A nanobody against gamma-glutamylcyclotransferase

The surface this nanobody covered was made mostly of strands, with helix and loop residues alongside, and it mixed hydrophobic side chains with acidic ones. It belonged to a gamma-glutamylcyclotransferase from Spirochaetota. Every structure and every effect on binding here was computed, so take them as informed guesses rather than measurements.

Here is the target: MKKVYLAYGSNLNLQQMGERCPDAAVIGTTVLHDYQLLFRGGRHTGVATIEMKRGAKVPVLLWQITEKCEKALDRYEGHPHLYRKKRLMVNLDGDELVAMAYVMNEGPPLAMPDAYYYATILDGYYDCGFDEGILKQAVMHTKSLQDAQKHKSEWPFSIDTLAKLP

And here is the starting nanobody: DVQLVESGGGVVQPGGSLRLSCVASGYTISNSNMGWYRQAPGKEREKVAHIYPGDYTLYADSAKGRFTISRDESKNTVYLQMNSLRPEDTAAYYCRALDFRTRVEYWGQGTLVTVSS

Computed backbone of the complex, before any changes:
């Protein structure tokens, strides 16, 4: 039985997905509402994930995949250790669908993607006709949040919080 | 040049059947979202069925169980098999292609289906 798979990262790339899952077929593109695109992982090896955020949007590609494809993707995504599966409701051209997405487990810190990984996703944006500015903003947003965390880590507790008392 | 040409419309009695065809040129249907829409006099155009790559199909409630969308990639053709036709199915039927990358819609000129005694 074939499933609907929602991609938002490197599996937007038609060439890469064709290599990973030769039996997969593109269904179409849509927007996932109330989620934001972020990057998490090890230092200099951030990989894409999505997290709930009211009002945010992520452009997504829907794939029809076989059981064989899903097993291959599980290996590439490091499921269940790195990514868990989540069922998401999307609207595709007026049709409501339930799609499976890989969503990163809690734990990995915010991390910037390397240039090759970023380029792979960017090529996927071109394949799908997505605005590359959305991808750039997601990376910059990840950096901004990462910098906020570094300030908190380098400052064990905010001196300003303690110093607010006279 | 993308062109979609519908055929197979006509006059049929209630309970009858028709098969509509949509031949595409300048556009490869195997990797496309194809669909059938219809418009009755005085009404808005409405979805009847979509077929996505990999033969993933979705139907409007009014079409479920009676209509079947399919395609033949060797002929670059999409079909709508319509069974158990009713007078309310009377409409102009249009073939539509949606390019998932550019989001450009392509429409055929339509074929008329009349269901009447």

Residues are numbered sequentially along each chain, not by an antibody scheme. Each variant was made from the best design so far, the incumbent, and compared with it.

When we put F100W into the binder's CDR3, predicted affinity rose. Phe100 had rested against the target's Val26, Gly28, Thr29 and Leu61. Tryptophan gave up Gly28, kept the others, reached Leu14 and Cys128, and hydrogen-bonded through its backbone to Thr29. The larger ring presumably filled this mostly hydrophobic patch better, although the binder's Tyr56 and Leu58 lost touch with target Leu97. This variant became the incumbent.

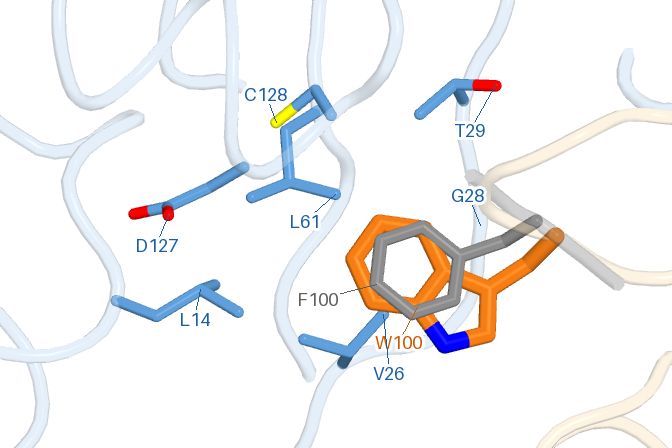
F100W, with the old side chain gray, the new one orange, and target residues including Leu14, Thr29, Leu61 and Cys128 blue. Throughout, dashed lines are the polar contacts of just the one model drawn; the text goes by what most predictions agree on, which may be fewer bonds.

Our note on N33Y, in CDR1, read: probably a much worse binder. Asn33 had only grazed target Asp93, whereas tyrosine packed against it and made a hydrogen bond. But the binder's Leu98 lost its contact with that aspartate, so the ring may have crowded its neighbours.

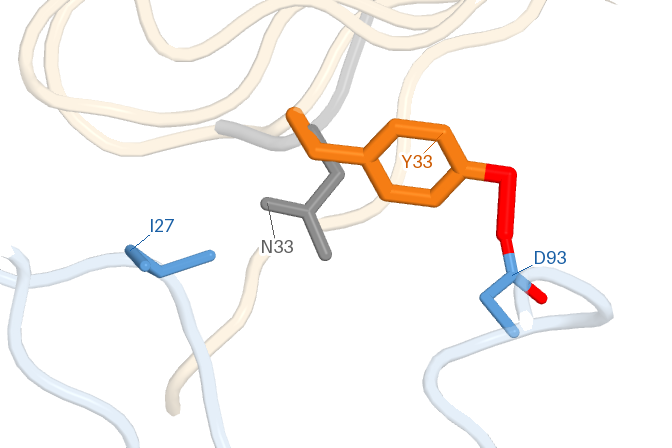
N33Y beside target Ile27 and Asp93.

The short version for P53W, in CDR2: likely much worse binding. Proline had sat against target Ile27, and tryptophan lay on Val26 instead. Over in CDR3, Trp100 lost target Leu14, and Arg101 lost Asp127 and Cys128, which suggested that the bulk had shifted the binder's seating.

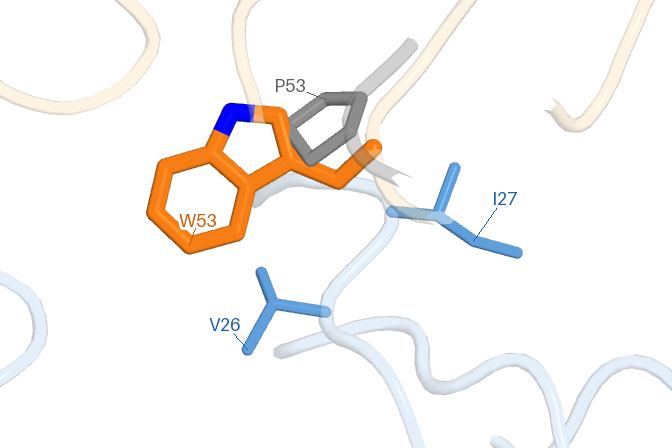
P53W with target Val26 and Ile27.

With R101K in CDR3, predicted affinity held, and the incumbent stayed. Arginine had touched the target's Asp127 and Cys128. Lysine kept the positive charge and the contact with acidic Asp127, which was apparently enough.

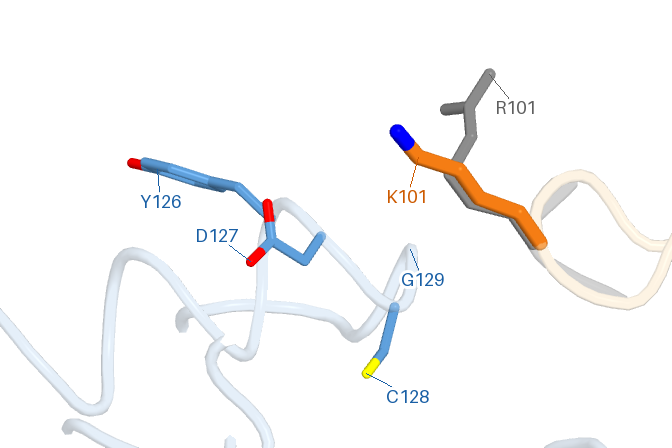
R101K near target Tyr126, Asp127, Cys128 and Gly129.

Y52W, in CDR2, went down as probably a far weaker binder. Tyr52 had done two jobs on the target, packing against Ile27 and Leu92 while hydrogen-bonding to Asp95 and the Leu92 backbone. Tryptophan kept the packing but, lacking the hydroxyl, made neither bond. Some CDR3 contacts also went, and a new bond from the binder's Lys47 to the backbone of target Gly94 did not appear to compensate.

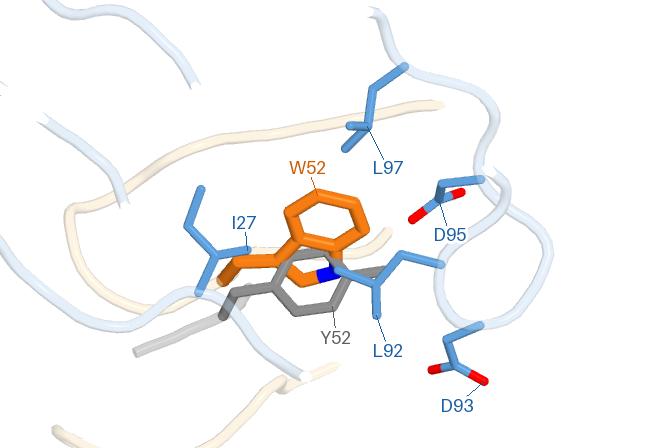
Y52W among target Ile27, Leu92, Asp93, Asp95 and Leu97.

For H50K, also in CDR2, the summary was likely worse binding. Histidine had leaned on target Asp93 and hydrogen-bonded to Asp95. Lysine formed salt bridges with both and bonded to the Asp93 backbone. Those contacts looked attractive and did not explain the decline, though confining a flexible, charged side chain can be costly.

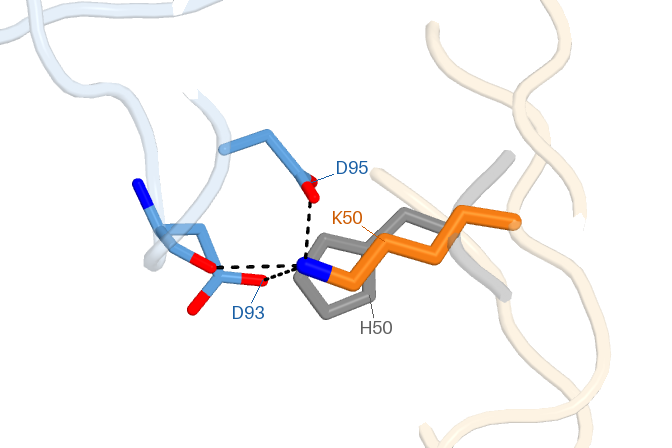
H50K with target Asp93 and Asp95.

When Y52I went into the binder, modelled affinity fell sharply. Isoleucine still reached target Ile27, but tyrosine's packing on Leu92 and its hydrogen bonds were gone. Being hydrophobic was seemingly not enough here.

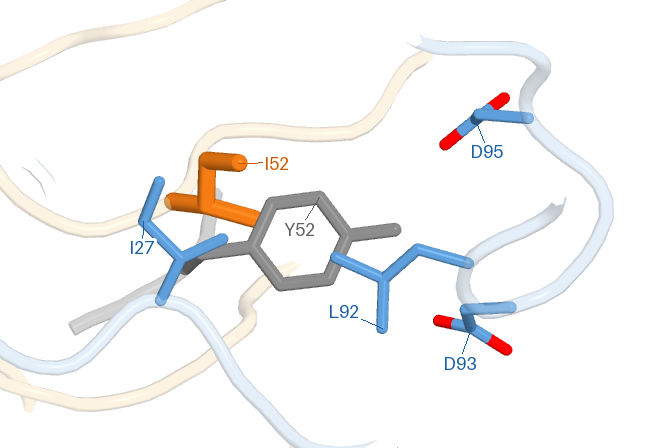
Y52I beside target Ile27, Leu92, Asp93 and Asp95.

We marked R103H, in CDR3, as probably a neutral change. Arginine had hydrogen-bonded to target Thr29 and the backbone of Gly129. Histidine retained only the Thr29 bond, hinting that the other was dispensable. The mutation was not carried forward.

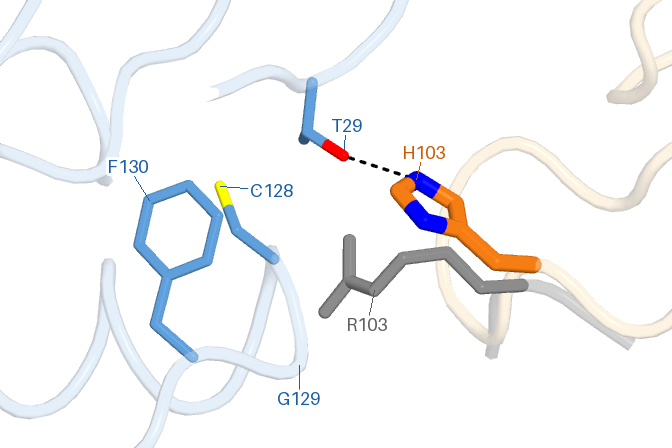
R103H near target Thr29, Cys128, Gly129 and Phe130.

In brief, N33L likely weakened binding. Leucine pressed on target Asp93, which asparagine had merely brushed, and again the binder's Leu98 lost its contact there. As with tyrosine, a larger and greasier group seemed a poor neighbour for this aspartate.

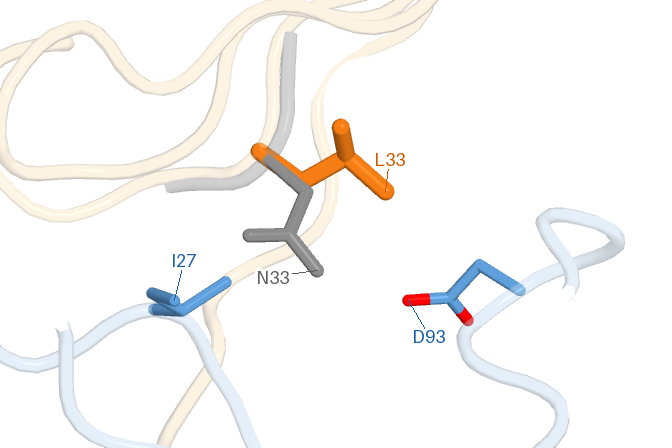
N33L with target Ile27 and Asp93.

Putting R96I into CDR3 lowered expected affinity a great deal. Arg96 had formed a salt bridge with target Asp93, and the short, uncharged isoleucine found no lasting partner. The binder's Trp100 also lost its bond to target Thr29 and its packing on Cys128, so the salt bridge may have helped position the whole loop.

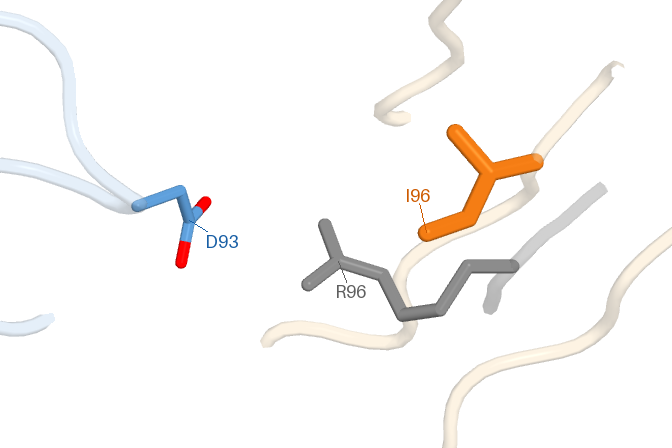
R96I and target Asp93.

The verdict on Y52D was probably a much poorer binder. The variant could not be placed on the target with confidence, so there were no new contacts to read. Plausibly, it suffered both from losing tyrosine's ring and from bringing a negative charge toward the target's Asp93 and Asp95.

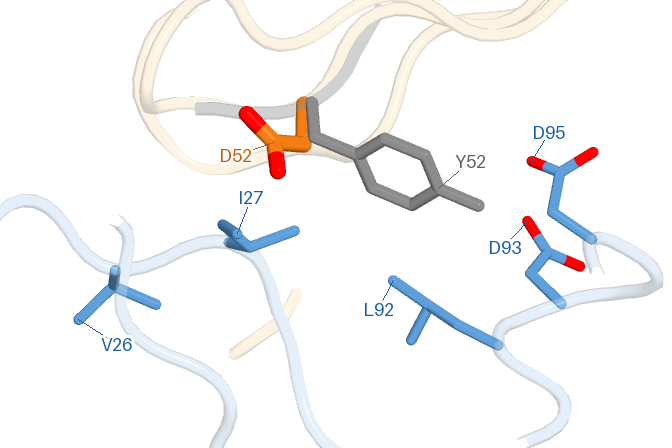
Y52D, laid onto the incumbent's pose, with target Val26, Ile27, Leu92, Asp93 and Asp95.

The short version for P53F: binding was likely far weaker. Phenylalanine traded proline's contact with target Ile27 for Ala25 and Val26. Both aromatic replacements had now left Ile27, suggesting that a compact, rigid residue suited this spot in CDR2.

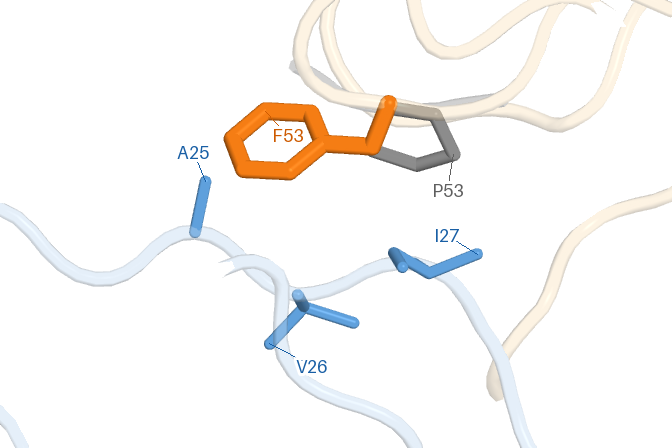
P53F alongside target Ala25, Val26 and Ile27.

When we introduced L58H into CDR2, predicted affinity went up. Leucine had simply lain against target Asp95. Histidine kept that contact and added a hydrogen bond, while the binder's Tyr56 regained target Leu97. A polar ring was presumably better company for a carboxylate than a hydrocarbon was. This variant, still carrying F100W, became the incumbent.

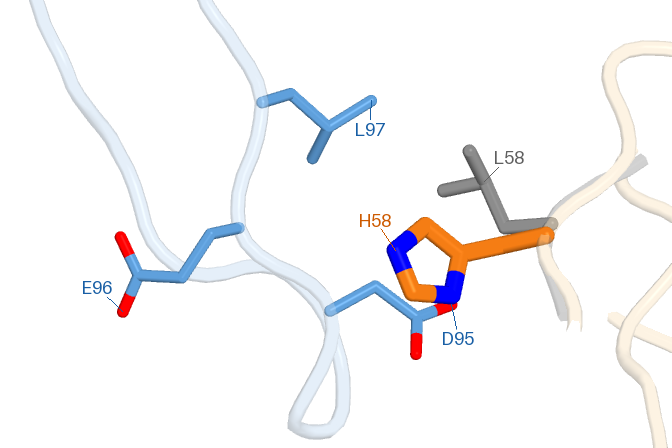
L58H beside target Asp95, Glu96 and Leu97.

Our note on R103F read: probably a worse binder. Phenylalanine could not replace arginine's hydrogen bonds to target Thr29 and Gly129, and it scarcely reached Thr29 at all. The binder's Trp100 also swapped target Cys128 for Gly28.

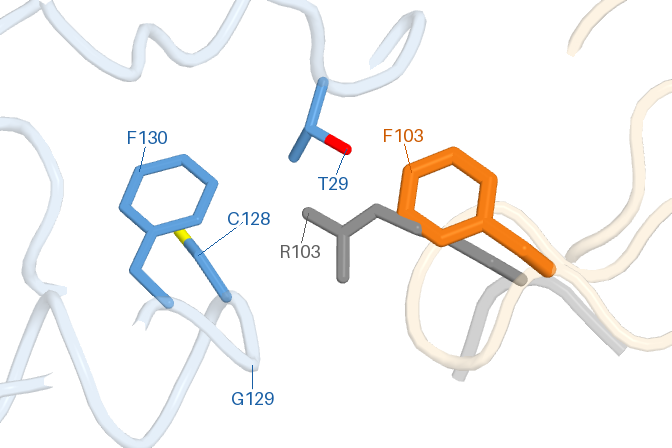
R103F with target Thr29, Cys128, Gly129 and Phe130.

The upshot for R103H, now made in the new incumbent, was likely no change in binding, and it was not kept. Histidine again held on to target Thr29 and dropped Gly129, while the binder's Arg101 gained a bond to the backbone of target Tyr126. Set beside phenylalanine, this pointed to the Thr29 bond as the one that mattered.

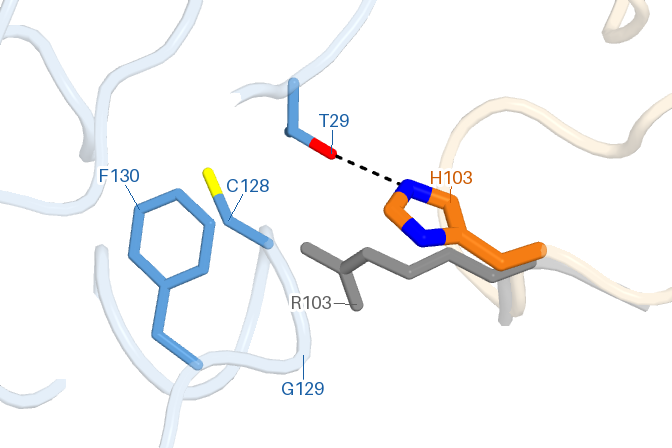
R103H among target Thr29, Cys128, Gly129 and Phe130.

The best design overall carried F100W and L58H. Its interface was modelled with confidence, and it was predicted to bind far better than the starting nanobody.

Here is its sequence: DVQLVESGGGVVQPGGSLRLSCVASGYTISNSNMGWYRQAPGKEREKVAHIYPGDYTHYADSAKGRFTISRDESKNTVYLQMNSLRPEDTAAYYCRALDWRTRVEYWGQGTLVTVSS

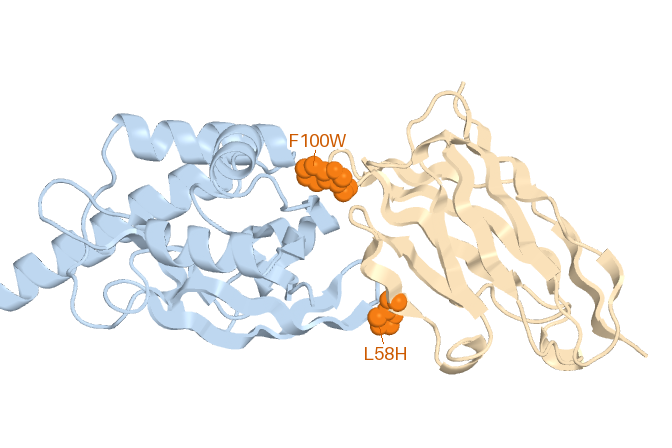
The whole final complex, with the target pale blue, the binder pale orange, and the side chains from F100W and L58H as orange spheres.

So what did this target want? On its hydrophobic side, the predictions favored a large aromatic at binder position 100, with tryptophan spanning the target's Leu14, Val26, Leu61 and Cys128. They also favored the binder's compact Pro53, and Tyr52, whose ring and hydroxyl served nonpolar and polar partners at once.

Around the target's Asp93 and Asp95, they favored well-fitted polar groups on the binder: Arg96 for its salt bridge, a small Asn33, and hydrogen-bonding histidines at 50 and 58. Framework Lys47 also paired with Asp95, though it was never varied. There was more freedom at binder position 101, where lysine matched arginine, and at 103, where either arginine or histidine could bond to target Thr29.

The predictions argued against extra bulk at binder positions 33 and 53, against giving up Tyr52, and against nonpolar replacements at 96 and 103. And, as lysine at 50 showed, they did not reward every added salt bridge, even on an acidic patch.